The target is a bacterial anti-sigma factor antagonist.

Target sequence: MIGNHLIYFGTAVFEPNGYITSNNVSDFQKELNSFIKNNSCKKFLVDMEQVEFIDSTGLIAMVSACRLAQSFNKKLSVCSLSPSVRIIFELTQLDQALEIYNDRQSYIYETSNNETLTI

Starting binder: SPASAFSALDLRILQRFLEAAEEGGGSPAEQAEAVEEIFREFGVEDDEDQRFFRLAAPVLFRYARALRQ

The two are predicted to dock like this:
Amino acid sequence: MIGNHLIYFGTAVFEPNGYITSNNVSDFQKELNSFIKNNSCKKFLVDMEQVEFIDSTGLIAMVSACRLAQSFNKKLSVCSLSPSVRIIFELTQLDQALEIYNDRQSYIYETSNNETLTI
Amino acid sequence: SPASAFSALDLRILQRFLEAAEEGGGSPAEQAEAVEEIFREFGVEDDEDQRFFRLAAPVLFRYARALRQ
Repeated sequence: MIGNHLIYFGTAVFEPNGYITSNNVSDFQKELNSFIKNNSCKKFLVDMEQVEFIDSTGLIAMVSACRLAQSFNKKLSVCSLSPSVRIIFELTQLDQALEIYNDRQSYIYETSNNETLTI
Repeated sequence: SPASAFSALDLRILQRFLEAAEEGGGSPAEQAEAVEEIFREFGVEDDEDQRFFRLAAPVLFRYARALRQ
């Protein structure tokens, strides 16, 4: 288990912690992909607040998870990137492949308003 | 497959892309040729595997450049 899992306002939230690097990226990928595939939610959020570091393999795992979610008609988003991690996402243009929110509150506010509008 | 879970071979291929990015030029044509050369080197023939690595390659090339600054 790489991180905590929970459901919040119809969104499945994955809370990894520590480092996402070549030493554990296969476990991270398996756990995140299983979470997306086996959860009935349509919205998924990776909360990176407790993530201290991510390397290139971790970045690729995130892109792969996004594509997996899309193949199941699910949406994967990310929040709470540290400034240094955010810069890496921007320099690698992952911010163009993934929707990024400042924090969990921002995510909930923006996505819950959309759901409210559909009622 | 690399889309579902990285094998040891997949991680070696990703590392090889980082090495290519550190060695070579940054032009799109040079990157595309490096991708095809790496596919030949590791025998990556499956269409889905190739599609995955073609998605990953530009991210890895940009990552390597960001580290060099």

Nothing here comes from a binding measurement: every structure and outcome is a prediction.

Step 1 tries F6->Y/A56->M, and the predicted interface is far worse than the starting design's, with no reliable pose. The binder's F6 normally lies in a loop against target V25, Q29, I60 and A61, while A56, in its third helix, meets target I60. A hydroxyl on the ring or a longer side chain at 56 could crowd this largely nonpolar patch.

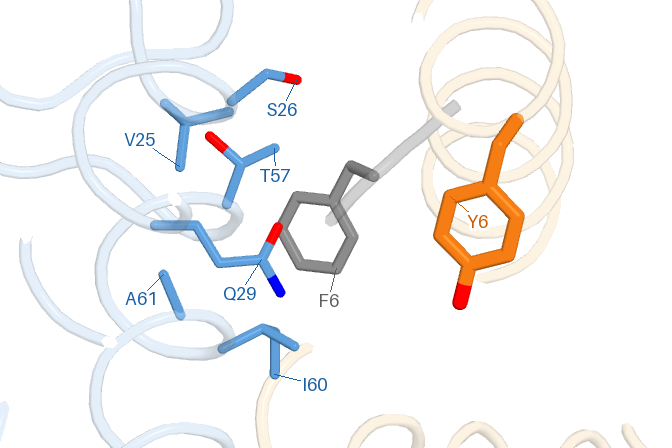
F6->Y laid onto the earlier pose near target V25, Q29, I60 and A61, with the old side chain gray, the new one orange and target residues blue. Throughout, dashed lines are the polar contacts of just the one model drawn; the text follows the consensus of the predictions, so the two can differ.

Step 2 is F6->L/L60->K, which the model estimates greatly diminishes binding. It cannot place this variant with confidence. Leucine offers less surface than the ring it replaces, and lysine brings a charge to where binder L60 rests on target S56 and I60. Either could be responsible.

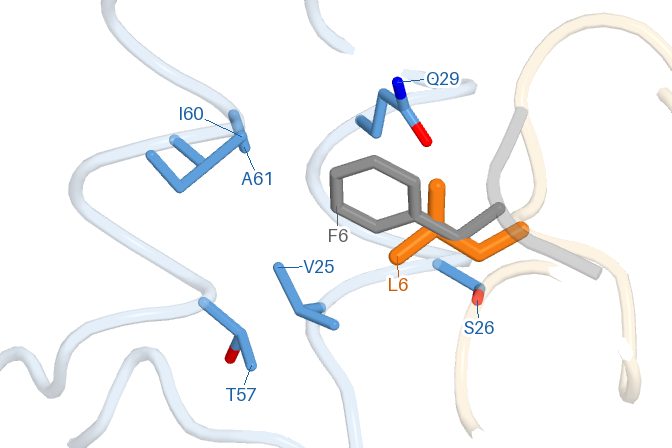
F6->L laid onto the earlier pose near target V25, Q29, I60 and A61.

In step 3, F52->N on its own appears to strongly disfavor binding, leaving the predicted pose uncertain. F52, in the binder's third helix, covers part of target I60. A small polar amide is probably a poor substitute for a broad ring against that hydrocarbon side chain.

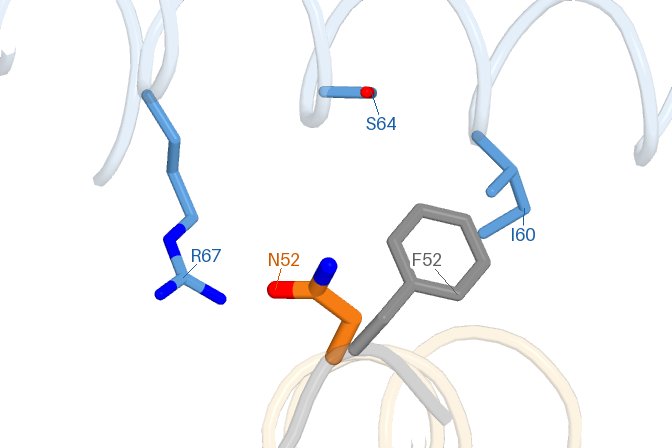
F52->N laid onto the earlier pose near target I60, S64 and R67.

For step 4, the calculations indicate that R62->T/Y63->S heavily disfavors complex formation. In the incumbent, the best design so far, R62 hydrogen-bonds to target Q93 and the backbone of T92, and Y63 spreads across target D55, S56, L59, I88 and T92. Two short side chains are unlikely to span all that, and no dependable pose emerges.

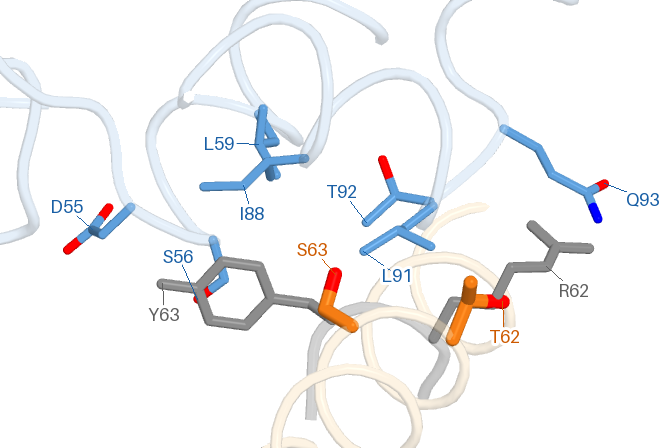
R62->T/Y63->S laid onto the earlier pose near target D55, S56, L59, I88, T92 and Q93.

Step 5 applies R51->Y/R62->S to the incumbent and is predicted to disfavor binding sharply, without a clear pose. Binder R51 has no lasting contact with the target, so suspicion falls on serine's short reach toward target T92 and Q93, though the pair cannot be separated.

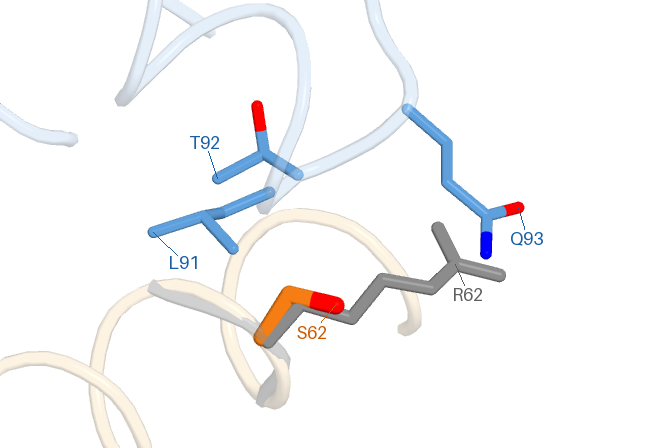
R62->S laid onto the earlier pose near target L91, T92 and Q93.

Following P28->L in step 6, the binder is expected to hold the target about as tightly as the incumbent does. Neither side chain at this position in the second helix engages the target. Elsewhere, binder L60 loses touch with target S56, apparently at little cost. The mutation is not kept.

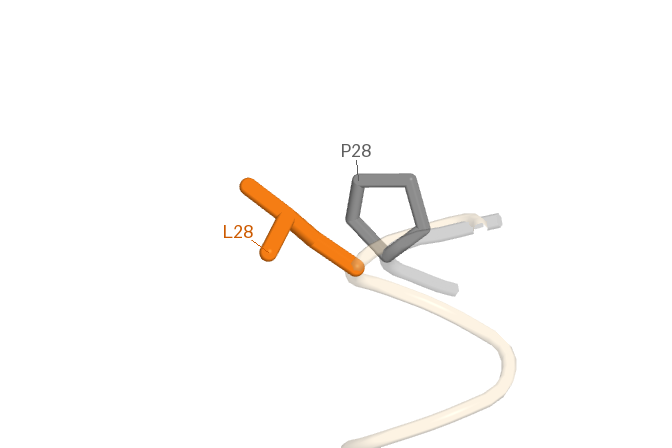
P28->L, with no target residue near enough to draw.

With E19->A in step 7, the modelled interface is far worse than the incumbent's and the pose is unresolved. The contacts do not explain this, since E19, in the binder's first helix, has no steady partner on the target. It may support the binder's fold, or the starting pose may simply be easy to upset.

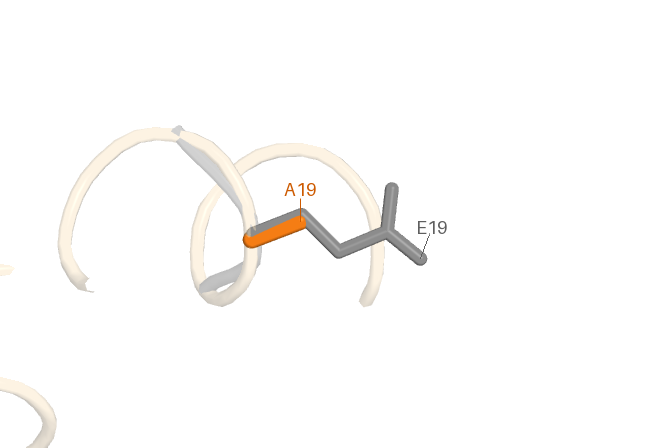
E19->A laid onto the earlier pose, with no target residue near enough to draw.

Step 8 brings V59->M/R62->Q, estimated to weaken binding greatly, with no trustworthy pose. Binder V59 sits against target I60 and L94, where a long, flexible methionine may fit less neatly. Glutamine can still hydrogen-bond, but lacks arginine's reach and charge.

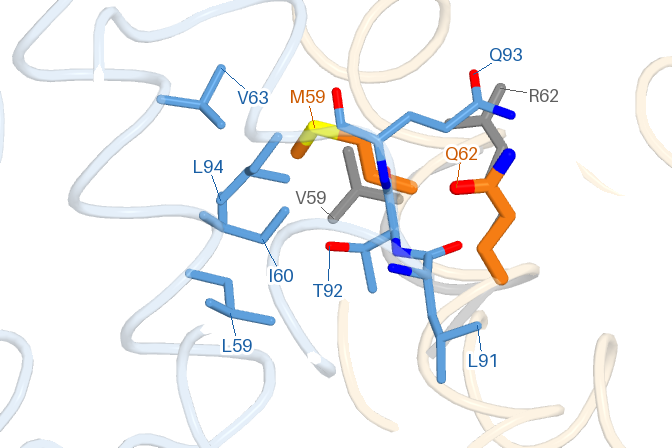
V59->M/R62->Q laid onto the earlier pose near target I60, T92, Q93 and L94.

Taken alone in step 9, R62->Y appears to disfavor binding severely, and the model finds no convincing placement. This isolates position 62. A large side chain is evidently not enough, which suggests that target T92 and Q93 suit arginine's flexible stem and multiple hydrogen-bond donors.

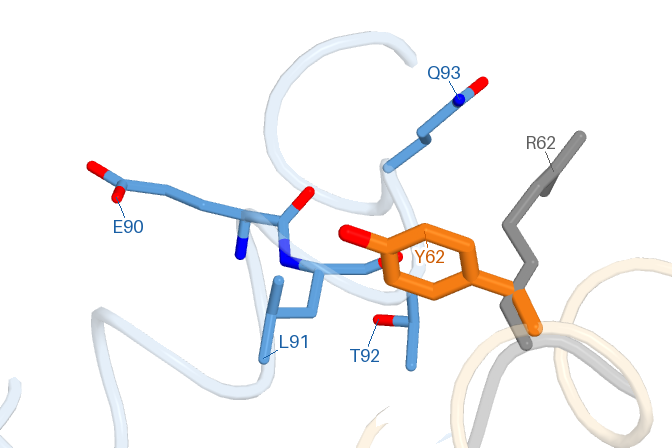
R62->Y laid onto the earlier pose near target E90, L91, T92 and Q93.

In step 10, R51->F/R62->N is calculated to work strongly against complex formation, leaving the pose in doubt. Asparagine is polar but probably too short to reproduce the bonds to target T92 and Q93. The ring at binder position 51, outside the original interface, may also contribute.

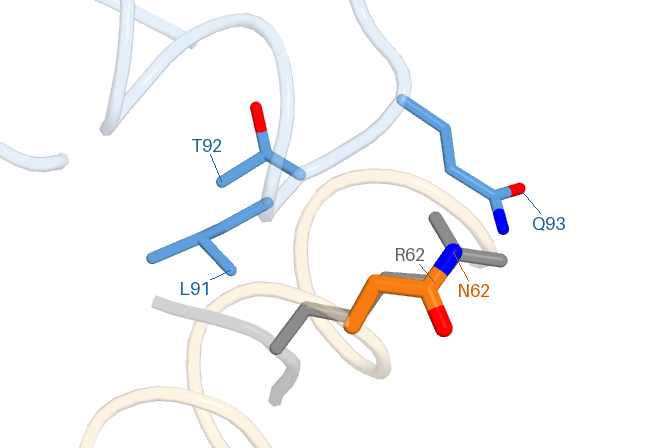
R62->N near target L91, T92 and Q93.

Applied to the incumbent in step 11, S4->Y/F6->N is predicted to disfavor binding and yields no firm pose. Binder S4 bonds to target N33 through its backbone, which tyrosine could in principle preserve. Asparagine at 6, however, gives up the ring that covers target V25, I60 and A61, a plausible source of the loss.

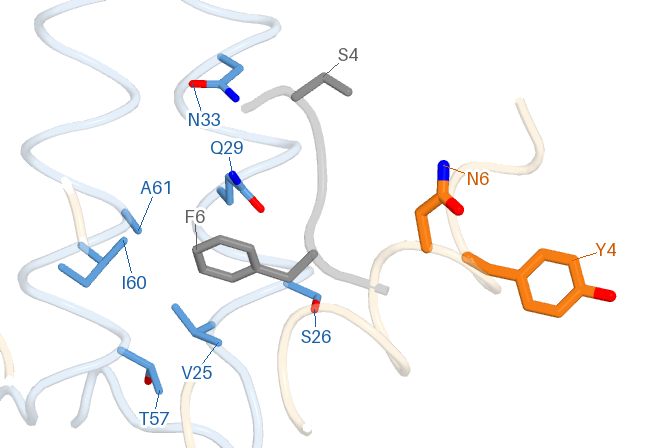
S4->Y/F6->N laid onto the earlier pose near target V25, Q29, N33, I60 and A61.

After F52->W/R62->F in step 12, the binder is expected to bind far less tightly, with no settled pose. Tryptophan stays aromatic but needs more room beside target I60, and phenylalanine's side chain cannot hydrogen-bond to target T92 or Q93. Since replacing R62 alone can be so costly, this says little about tryptophan.

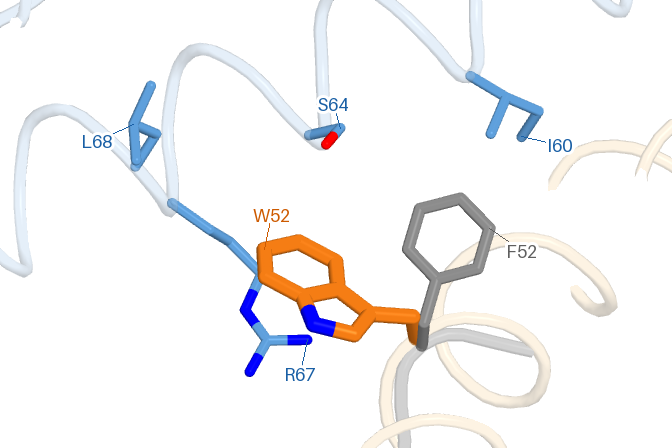
F52->W laid onto the earlier pose near target I60, S64, R67 and L68.

Step 13 makes D47->E, and the predicted interface is better than the incumbent's. Neither residue steadily touches the target, and the only contact change is that binder F6 leaves target A61, so the contacts do not account for the gain. Glutamate generally suits helices better than aspartate and may steady the binder's third helix. This design becomes the incumbent.

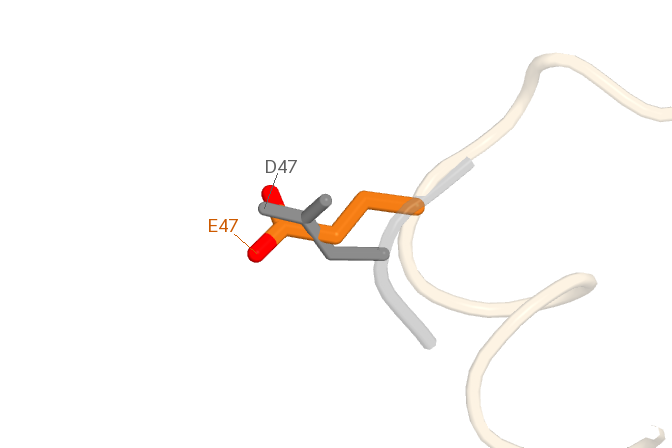
D47->E, with no target residue near enough to draw.

Step 14 adds P2->A/L60->F, which the model estimates reduces binding. Binder F60 meets target L59 and V63 as well as I60, leucine's only partner in the incumbent. But the binder adopts a different pose, and position 2 loses its backbone hydrogen bond to target Q29. The larger ring may displace the helix, or losing proline may loosen the loop. Both mutations are dropped.

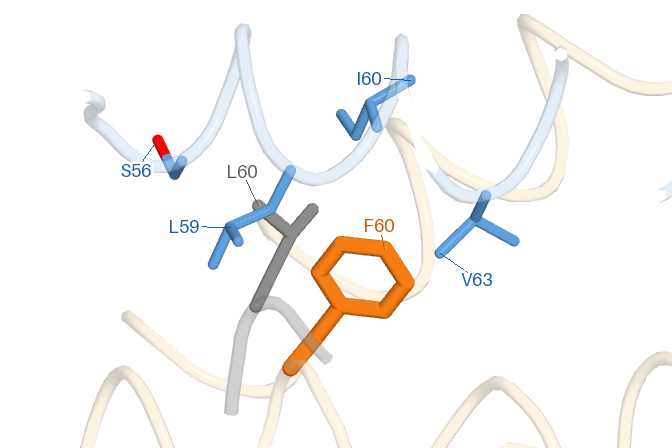
L60->F near target S56, L59, I60 and V63.

Taken together, the step 15 mutations L14->M/V59->I appear to favor binding strongly. In the binder's first helix, L14 only grazes target T57, whereas M14 settles against it. I59 keeps valine's contacts with target I60 and L94 and adds V63, while binder F6 regains target A61. Both changes seem to fill small gaps, with isoleucine adding one carbon while keeping valine's branched shape, but neither can take sole credit. The pair is carried forward.

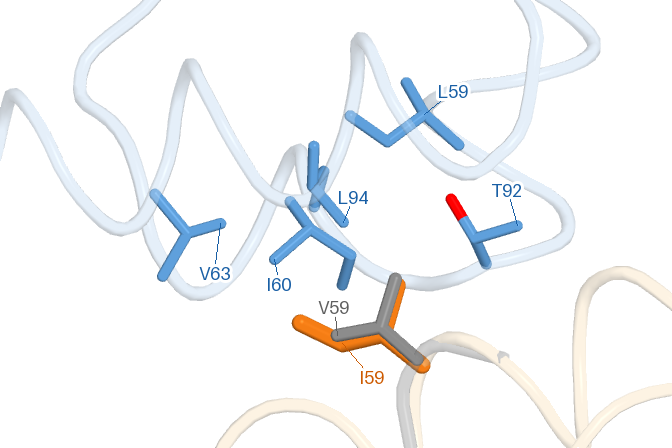
V59->I near target L59, I60, V63, T92 and L94.

For step 16, the calculations indicate that S4->Y/L18->R disfavors complex formation. Both old residues only brush the target. Binder R18 now hydrogen-bonds to target S56 and T57, the Y4 backbone bonds to target N33, and binder I59 picks up target L59. However, binder P2 and A3 lose their backbone bonds to target Q29, and A3 also loses N33. The disturbed loop may outweigh the new contacts, and the incumbent stays.

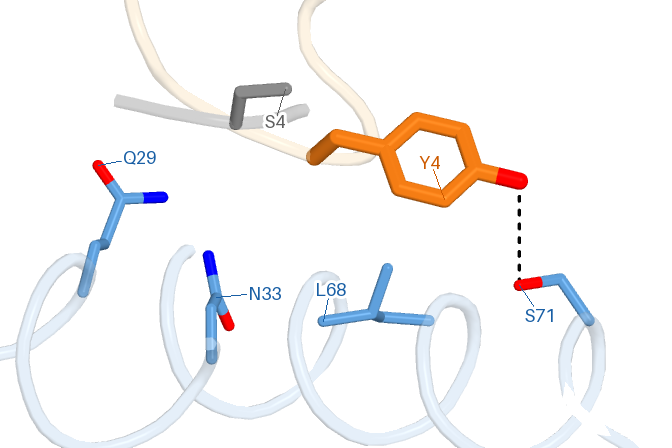
S4->Y near target Q29, N33, L68 and S71.

The best design overall carries L14->M/D47->E/V59->I. It is predicted to bind far better than the start, with a confidently modelled interface.

Final binder: SPASAFSALDLRIMQRFLEAAEEGGGSPAEQAEAVEEIFREFGVEDEEDQRFFRLAAPILFRYARALRQ

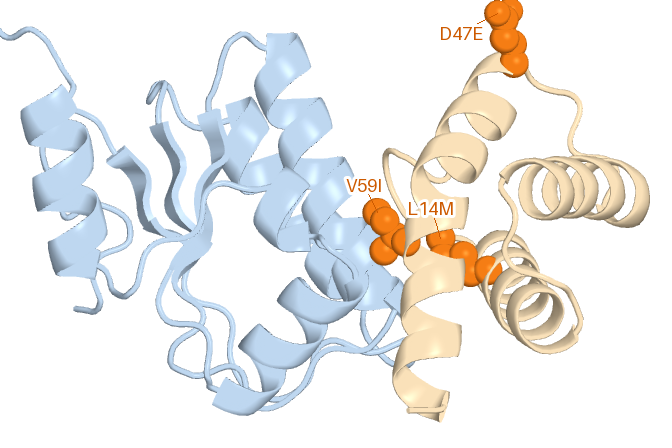
The final complex, with the target pale blue, the binder pale orange and the side chains that differ from the start as orange spheres.

The predictions favor a binder that surrounds target I60 with well-fitted nonpolar side chains: phenylalanines at binder positions 6 and 52, alanine at 56, isoleucine at 59 and leucine at 60. Binder L55 extends that cover to target V63 and R67, while L11 and M14 rest on target T57. At the polar edges, they favor arginine at 62 for target T92 and Q93, the broad ring of Y63 beside it, and an opening loop whose backbone can bond to target S26, Q29 and N33. Away from the interface, they prefer glutamate at 19 and 47.

The clearest things to avoid are a small polar residue at 52 and the loss of R62, although many other substitutions are tested only in pairs. Modest refinements of shape and helix chemistry fare best in these predictions, while new contacts do not pay off when they come with a shifted pose or lost backbone bonds.